# Antibody Fv design against a Bacteroidales HPt domain-containing protein

The target is an HPt domain-containing protein from a Bacteroidales bacterium.

Target sequence: MIDRTTFTSMYENFDKEVIDEIIEIFIREYPTRIKELEKDIQAHDFDSLAKHAHSIKGVIANFYDEDARQIAFQLEKKGKSLDSSGLDEDLLLLKKACEHLMAELNEIRKNYR

Starting Fv, with heavy (HC) and light (LC) chains each numbered sequentially: VH: QVQLVQSGAEVKKPGSSVKVSCKASGGDLNNVSTSWVRQAPGQGLEWMGWILIYIDKTNYAQKFQGRVIITADESSNTAYMELNSLKSEDTAVYYCAKLEPVEVKDGDKTSLEGVAIWGQGTMVTVSS VL: DIVLTQTPLSLPVSLGDQASISCRSSQSVVNSDGNTYLHWYLQKPGQSPKLLIYKVSIRLSGVPDRFSGSGSGTDFTLKISRVEAEDLGVYFCSQTNKNGPLTFGAGTKLELK

Computed backbone of the complex, before any changes:
Amino acid sequence: MIDRTTFTSMYENFDKEVIDEIIEIFIREYPTRIKELEKDIQAHDFDSLAKHAHSIKGVIANFYDEDARQIAFQLEKKGKSLDSSGLDEDLLLLKKACEHLMAELNEIRKNYR
Amino acid sequence: QVQLVQSGAEVKKPGSSVKVSCKASGGDLNNVSTSWVRQAPGQGLEWMGWILIYIDKTNYAQKFQGRVIITADESSNTAYMELNSLKSEDTAVYYCAKLEPVEVKDGDKTSLEGVAIWGQGTMVTVSS
Amino acid sequence: DIVLTQTPLSLPVSLGDQASISCRSSQSVVNSDGNTYLHWYLQKPGQSPKLLIYKVSIRLSGVPDRFSGSGSGTDFTLKISRVEAEDLGVYFCSQTNKNGPLTFGAGTKLELK
Repeated sequence: MIDRTTFTSMYENFDKEVIDEIIEIFIREYPTRIKELEKDIQAHDFDSLAKHAHSIKGVIANFYDEDARQIAFQLEKKGKSLDSSGLDEDLLLLKKACEHLMAELNEIRKNYR
Repeated sequence: QVQLVQSGAEVKKPGSSVKVSCKASGGDLNNVSTSWVRQAPGQGLEWMGWILIYIDKTNYAQKFQGRVIITADESSNTAYMELNSLKSEDTAVYYCAKLEPVEVKDGDKTSLEGVAIWGQGTMVTVSS
Repeated sequence: DIVLTQTPLSLPVSLGDQASISCRSSQSVVNSDGNTYLHWYLQKPGQSPKLLIYKVSIRLSGVPDRFSGSGSGTDFTLKISRVEAEDLGVYFCSQTNKNGPLTFGAGTKLELK
């Protein structure tokens, strides 16, 4: 879940258009990012898994959803350590967390339109 | 804890350009804005501009518009500030600063708050 | 644009003195979330600025309790209850501008008599 107090304070000094753009880009790119992670896991491509997980972790950090960020971080760590255990389960958890995150972002973005 | 490490001191001639780097370790640059601030010898702090790396959006102070270029390389976790057409009055220490989400406790409640973390500074000397 | 005016510009003290530094903003710096993003930095000779107090009154970890910040609206104060040698340097107030720029006061040099 988004820490809404932190989100508001960190972005108060930005134009509303900038914040709406950050949210829009994440929602638009999310399906592609998940497909990349699925492909990496299926191919046992740990180098790509670590890279793509690092990328989505960094993007999620902009929204102050620590639970979602930690799940992405677990995928990154397993990619770096060549750990194949529980990857499908971690990806499922990430999908659920990000679906909730996007629902919250769609609610929040009404304040920036 | 995030640390910002900047490139080393430079001596430049008037009319030339300088590009200062700012690398983050222990964290990520793309999760809020990175600012550049300078301080001429014996003077106060002067904001130059910021970049929001995730969307590659910049905002420059009017004084530097047209002379400053702020960029970043997400893959190397490094931000850059380039200042063109250098003059002697551009002699200063140049700092990068990043808002870092820090846990703040107020009684039993915990929240993440934006706190500015500064690089060590880069001395740029412009002389003939 | 917001202007921060610090007084005094120079504050000579003896060790053990109480010190008080003022920062006045040209307009209210209260954010729409009710917070005031007015901060205090100390810059020691040859060093980068170090954040001491954020959001008016909150001391960062490791900042001694002899430092206190207060104020509201447009008038803000940093107090040092007993000045120590390590407290000498230049104090800046700062505000995150709603249009993106960081705004700084001109500084107050705390120095020995």

All structures and binding effects here are model predictions, and experiments might show something different.

## HC CDR1 and CDR3

With HC P101R and LC N31K, the first step, predicted binding weakens. The HC proline lies against target Y64, whereas arginine only grazes target D3, and the LC lysine gives up the asparagine's contact with target E12. HC D28 gains a salt bridge to target K57, but HC K57 loses its own to target E21. Neither added charge finds a steady partner, and the starting design remains the parent sequence.

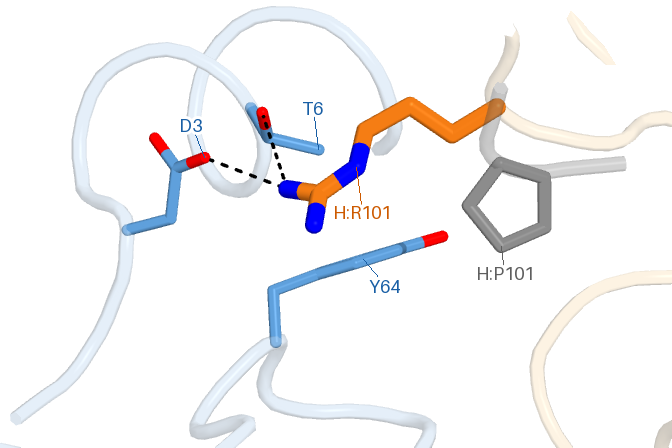
HC P101R near target D3, T6 and Y64, with the old side chain gray, the new one orange and target residues blue. Dashes in these pictures mark polar contacts in a single prediction; the text follows the consensus of the predictions, so the two can differ.

Under HC V32L, P101F and S111R, modelled binding is worse. Leucine at 32 makes a backbone hydrogen bond to target N62 but gives up valine's packing with M10 and F14, a plausible cost. HC F101 still meets target Y64, and position 111 makes no lasting contact in either form.

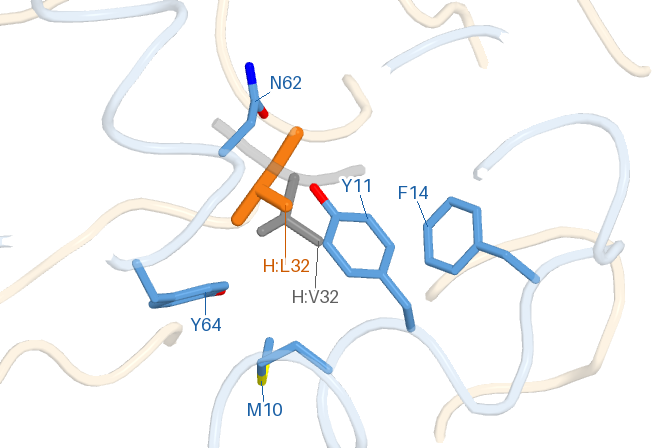
HC V32L with target M10, Y11, F14, N62 and Y64.

Following HC N31V, HC V32N and LC N97D, the target is predicted to be bound far better than by the parent sequence. HC V31 extends its position's contact from target A61 to N62. HC N32 no longer rests against target F14, but stays against M10, hydrogen bonds to its backbone and forms a main-chain bond to N62. LC 97 only brushes target N13 before and after. An amide that can pair with the target backbone may suit HC 32, though no edit is tested alone. All three are carried forward.

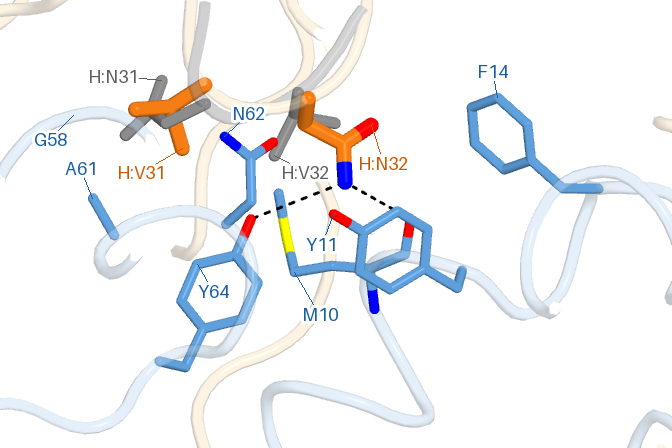
HC V32N and N31V with target M10, Y11, F14, A61 and N62.

## The light-chain loops and HC CDR2

With LC N35K, Y37F and N99G, computed binding weakens sharply. The new contacts look attractive: LC K35 forms a salt bridge with target E12, F37 touches N13 as well as E12, and G99 bonds backbone to backbone with N13. However, the Fv moves, and HC V31 loses target N62 while HC E113 loses a hydrogen bond to S9. These distant losses may outweigh the local gains.

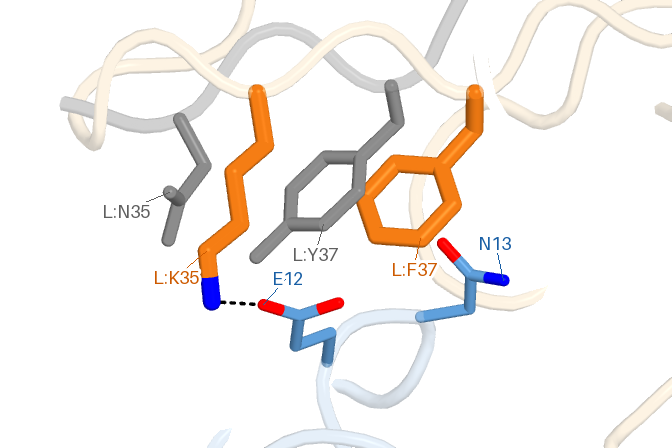
LC Y37F and N35K beside target E12 and N13.

Under HC Y54L, I55R and E100I, predicted binding is much worse, and the complex cannot be modelled reliably. In the parent sequence, HC Y54 lies against target I22, I25 and V59 and hydrogen bonds to the F26 backbone, while HC I55 covers E21, I22 and I25. Leucine lacks the hydroxyl and arginine brings charge to a largely hydrophobic patch, so either could be responsible. HC E100 has only a marginal contact, with target M10.

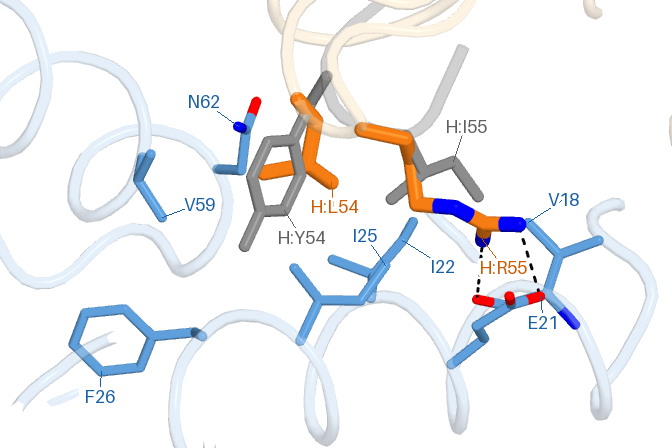
HC Y54L and I55R with target E21, I22, I25, F26 and V59.

Following HC E100Y and LC Y54F, the target is expected to be bound far worse, again with no dependable placement of the Fv. In the parent sequence HC E100 merely skims target M10, and the framework residue LC Y54 skims S9 and E12. Such faint contacts do not explain the result.

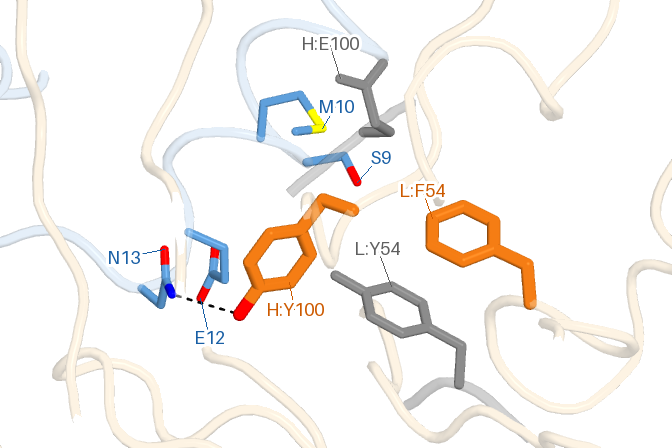
HC E100Y and LC Y54F near target S9, M10, E12 and N13.

With HC N30G and I55R, predicted binding falls steeply and the docking is uncertain. HC N30 bonds to target N62 through its backbone, which glycine could in principle still do, albeit in a floppier loop. Arginine again displaces the isoleucine from target I22 and I25, making it the likelier cause.

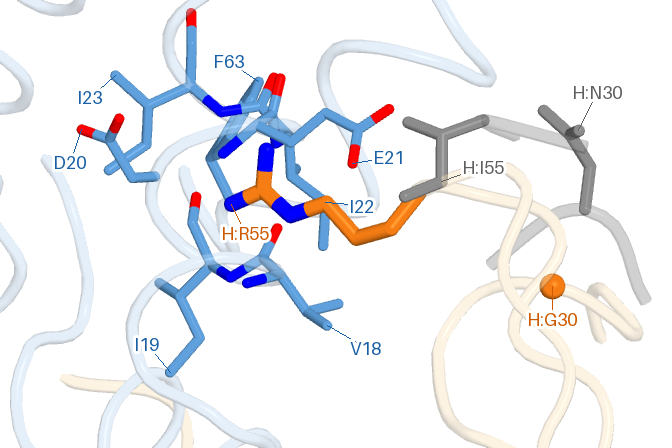
HC I55R and N30G, overlaid on the parent's pose, with target V18, E21, I22 and F63.

Under HC L52V and LC K55G, modelled binding is better. The shorter valine keeps leucine's contacts with target F14 and I22, and LC 55 has no stable contact either way. The Fv settles differently: HC K57 gains a salt bridge to target E17 and HC P101 reaches A61 and N62, while HC N30 and N32 lose their backbone bonds to N62 and HC V31 leaves A61. Trimming one or both side chains may permit this seating. Both edits join the parent sequence.

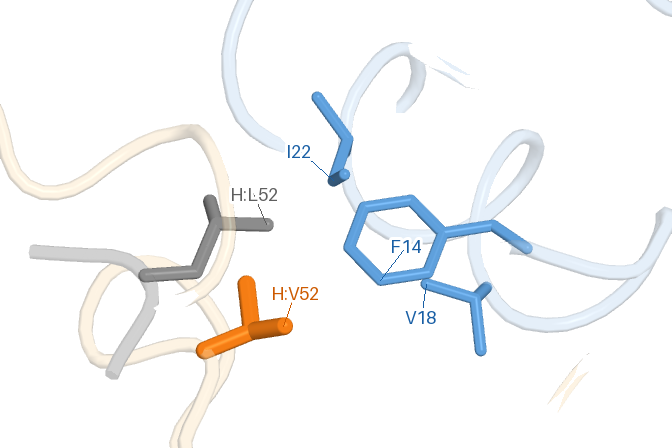
HC L52V with target F14, V18 and I22.

## Around target E12, F14 and I22

Following LC Y37F and N99G, the target is predicted to be bound less well than by the new parent sequence. LC F37 retains the contact with target E12. LC N99, however, now hydrogen bonds to the N13 backbone and to both backbone and side chain of D15, and glycine leaves only glancing contacts, a likely cost. HC CDR1 also returns toward its earlier arrangement, and HC P101 loses target A61 and N62.

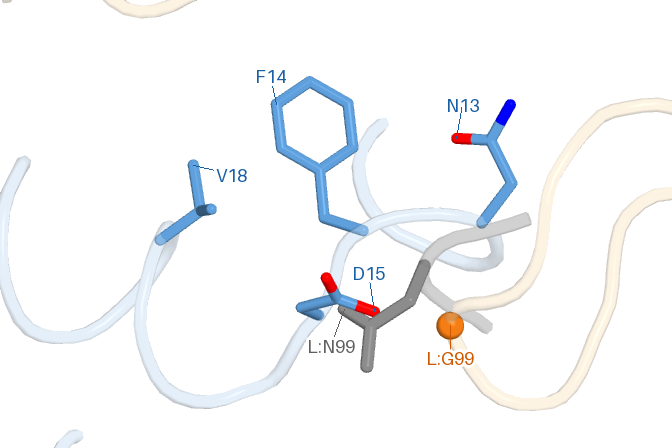
LC N99G with target N13, F14, D15 and V18.

With HC G26H and I55R, expected binding drops greatly, and no trustworthy complex emerges. HC G26 sits at the periphery, just reaching target H54. Every variant carrying HC I55R fares this way despite different accompanying edits, which suggests that the patch needs a nonpolar side chain even with the acidic target E21 nearby.

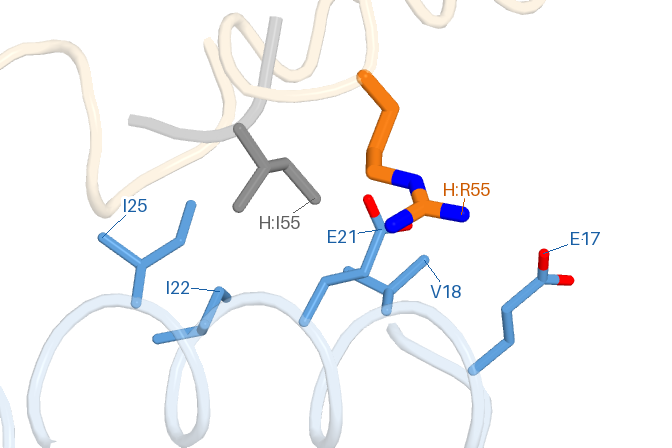
HC I55R, overlaid on the parent's pose, with target E17, V18, E21, I22 and I25.

Under LC Y37F and G100A, computed binding is worse. The ring still meets target E12, and alanine loses glycine's slight contact with N13. The Fv shifts, restoring the bond from HC N30 to target N62 but separating HC K57 from E17, N32 from Y11 and P101 from A61. Either the missing hydroxyl or the added methyl could disturb the fit.

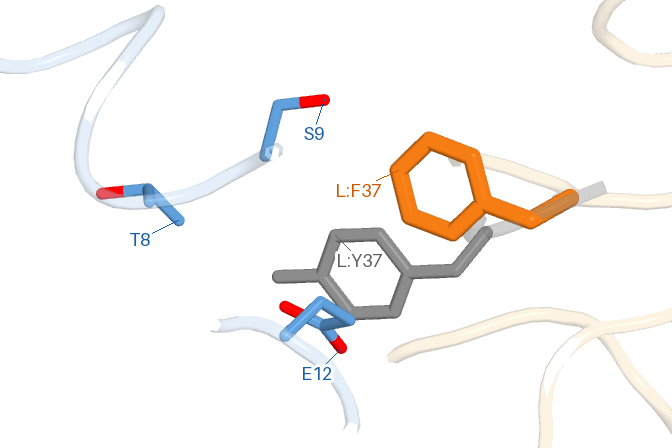
LC Y37F beside target T8, S9 and E12.

Following LC G55K and G100A, the target is predicted to be bound far worse. The restored lysine only grazes target E12, and alanine makes no lasting contact. As the Fv moves, HC W50 loses target F14, HC L99 loses M10 and HC K57 loses E17. The drop exceeds that of the preceding step, which shares G100A, hinting that glycine at LC 55 matters indirectly.

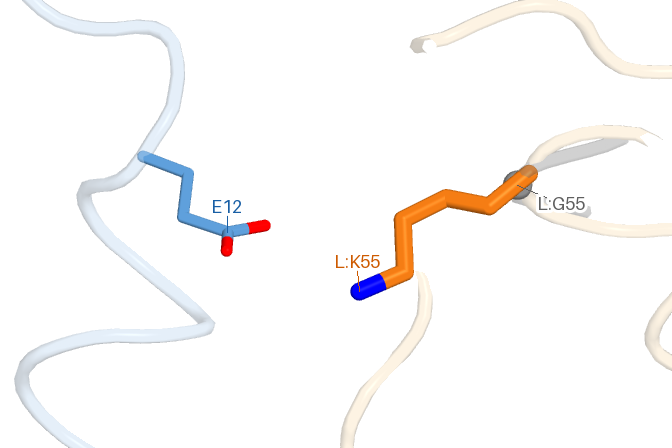
LC G55K near target E12, with the parent overlaid on the new pose.

With HC V52L, LC N31D and LC G100A, modelled binding weakens. Leucine touches target F14 and I22 as valine does, LC D31 brings a like charge to the edge of E12, and LC A100 again stands clear of the target. The Fv shifts, and HC K57 loses target E17, L99 loses M10 and V31 loses N62. The blame cannot be assigned to one edit.

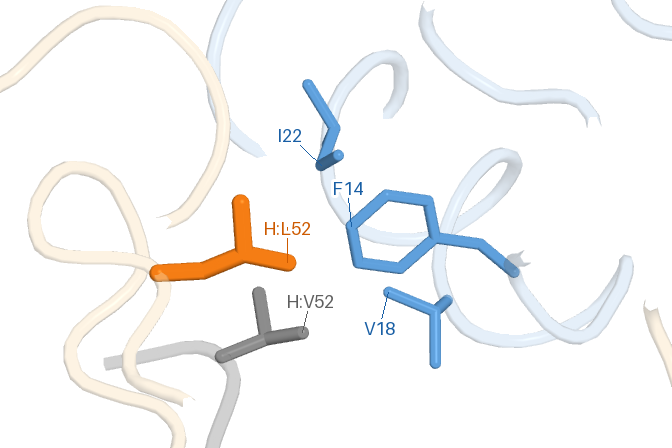
HC V52L with target F14, V18 and I22.

Under HC L29I, T34V and V52L, predicted binding is worse. Positions 29 and 34 make no stable target contact in either form, while leucine at 52 keeps target I22 but loses F14. HC CDR1 regains earlier contacts, as HC K57 parts from target E17 and P101 from A61 and N62. This partly reverses the rearrangement seen with L52V and LC K55G, consistent with a preference for valine.

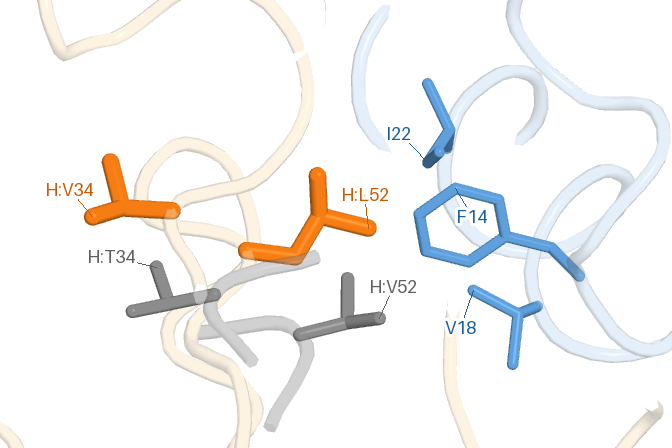
HC V52L and T34V with target F14, V18 and I22.

Following HC D28S and LC Y37I, the target is expected to be bound much worse. Serine forfeits the aspartate's hydrogen bond to target H54, while isoleucine still touches E12. Elsewhere, HC W50 and V52 both lose target F14, and HC N32 trades its bond to the M10 backbone for one to Y11. Uncovering F14 probably costs more than new contacts with target V18 and E66 return.

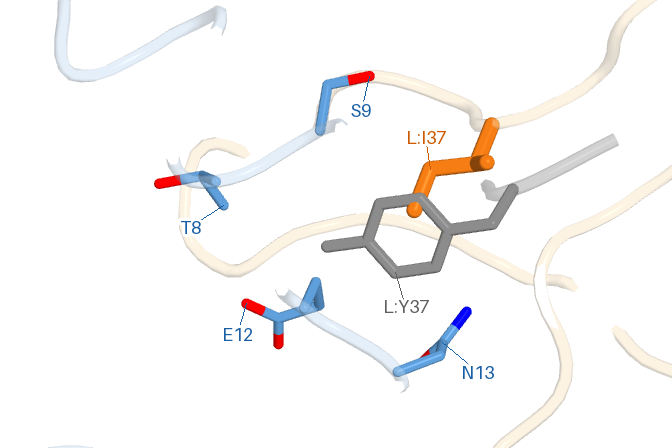
LC Y37I with target T8, S9, E12 and N13.

## The interface as a whole

The best design carries HC N31V, V32N and L52V with LC K55G and N97D. It is predicted to bind far better than the start, through a confidently modelled interface.

Final sequence: VH: QVQLVQSGAEVKKPGSSVKVSCKASGGDLNVNSTSWVRQAPGQGLEWMGWIVIYIDKTNYAQKFQGRVIITADESSNTAYMELNSLKSEDTAVYYCAKLEPVEVKDGDKTSLEGVAIWGQGTMVTVSS VL: DIVLTQTPLSLPVSLGDQASISCRSSQSVVNSDGNTYLHWYLQKPGQSPKLLIYGVSIRLSGVPDRFSGSGSGTDFTLKISRVEAEDLGVYFCSQTDKNGPLTFGAGTKLELK

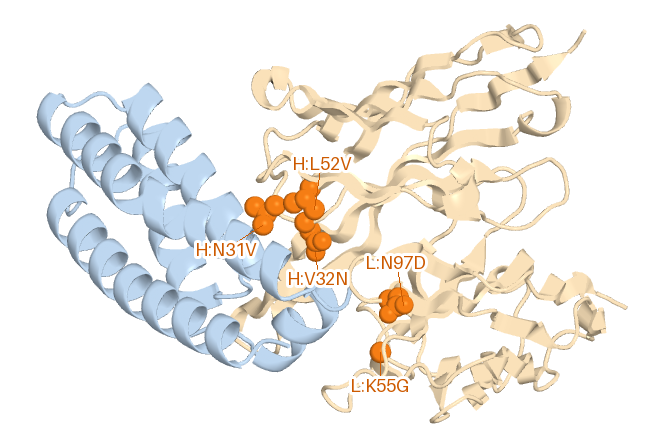
The final complex, with the target pale blue, the binder pale orange and side chains that differ from the start as orange spheres.

The predictions favor nonpolar cover for target F14, I22, I25 and V59: tryptophan at HC 50, a compact valine at 52, tyrosine at 54 with its bond to the F26 backbone, and isoleucine at 55. Beside these, HC V31, P101 and L112 cover the stretch around target A61, N62 and Y64, and HC L99 meets M10.

Around this core, the predictions favor well-placed polar groups: amides at HC 32 and LC 99 for the target M10 backbone and D15, aspartate at HC 28 for H54, and lysine at HC 57 for E17 and E21. The preferred light chain keeps tyrosine at 37 against target E12 and glycine at 55 and 100.

Since edits are always tested in groups, these preferences are inferences. The clearest things to avoid are arginine at HC 55, replacing HC E100 and its neighbors in the interface merely because a contact looks faint, and edits that gain a peripheral contact while pulling the Fv away from target M10, F14 or E17.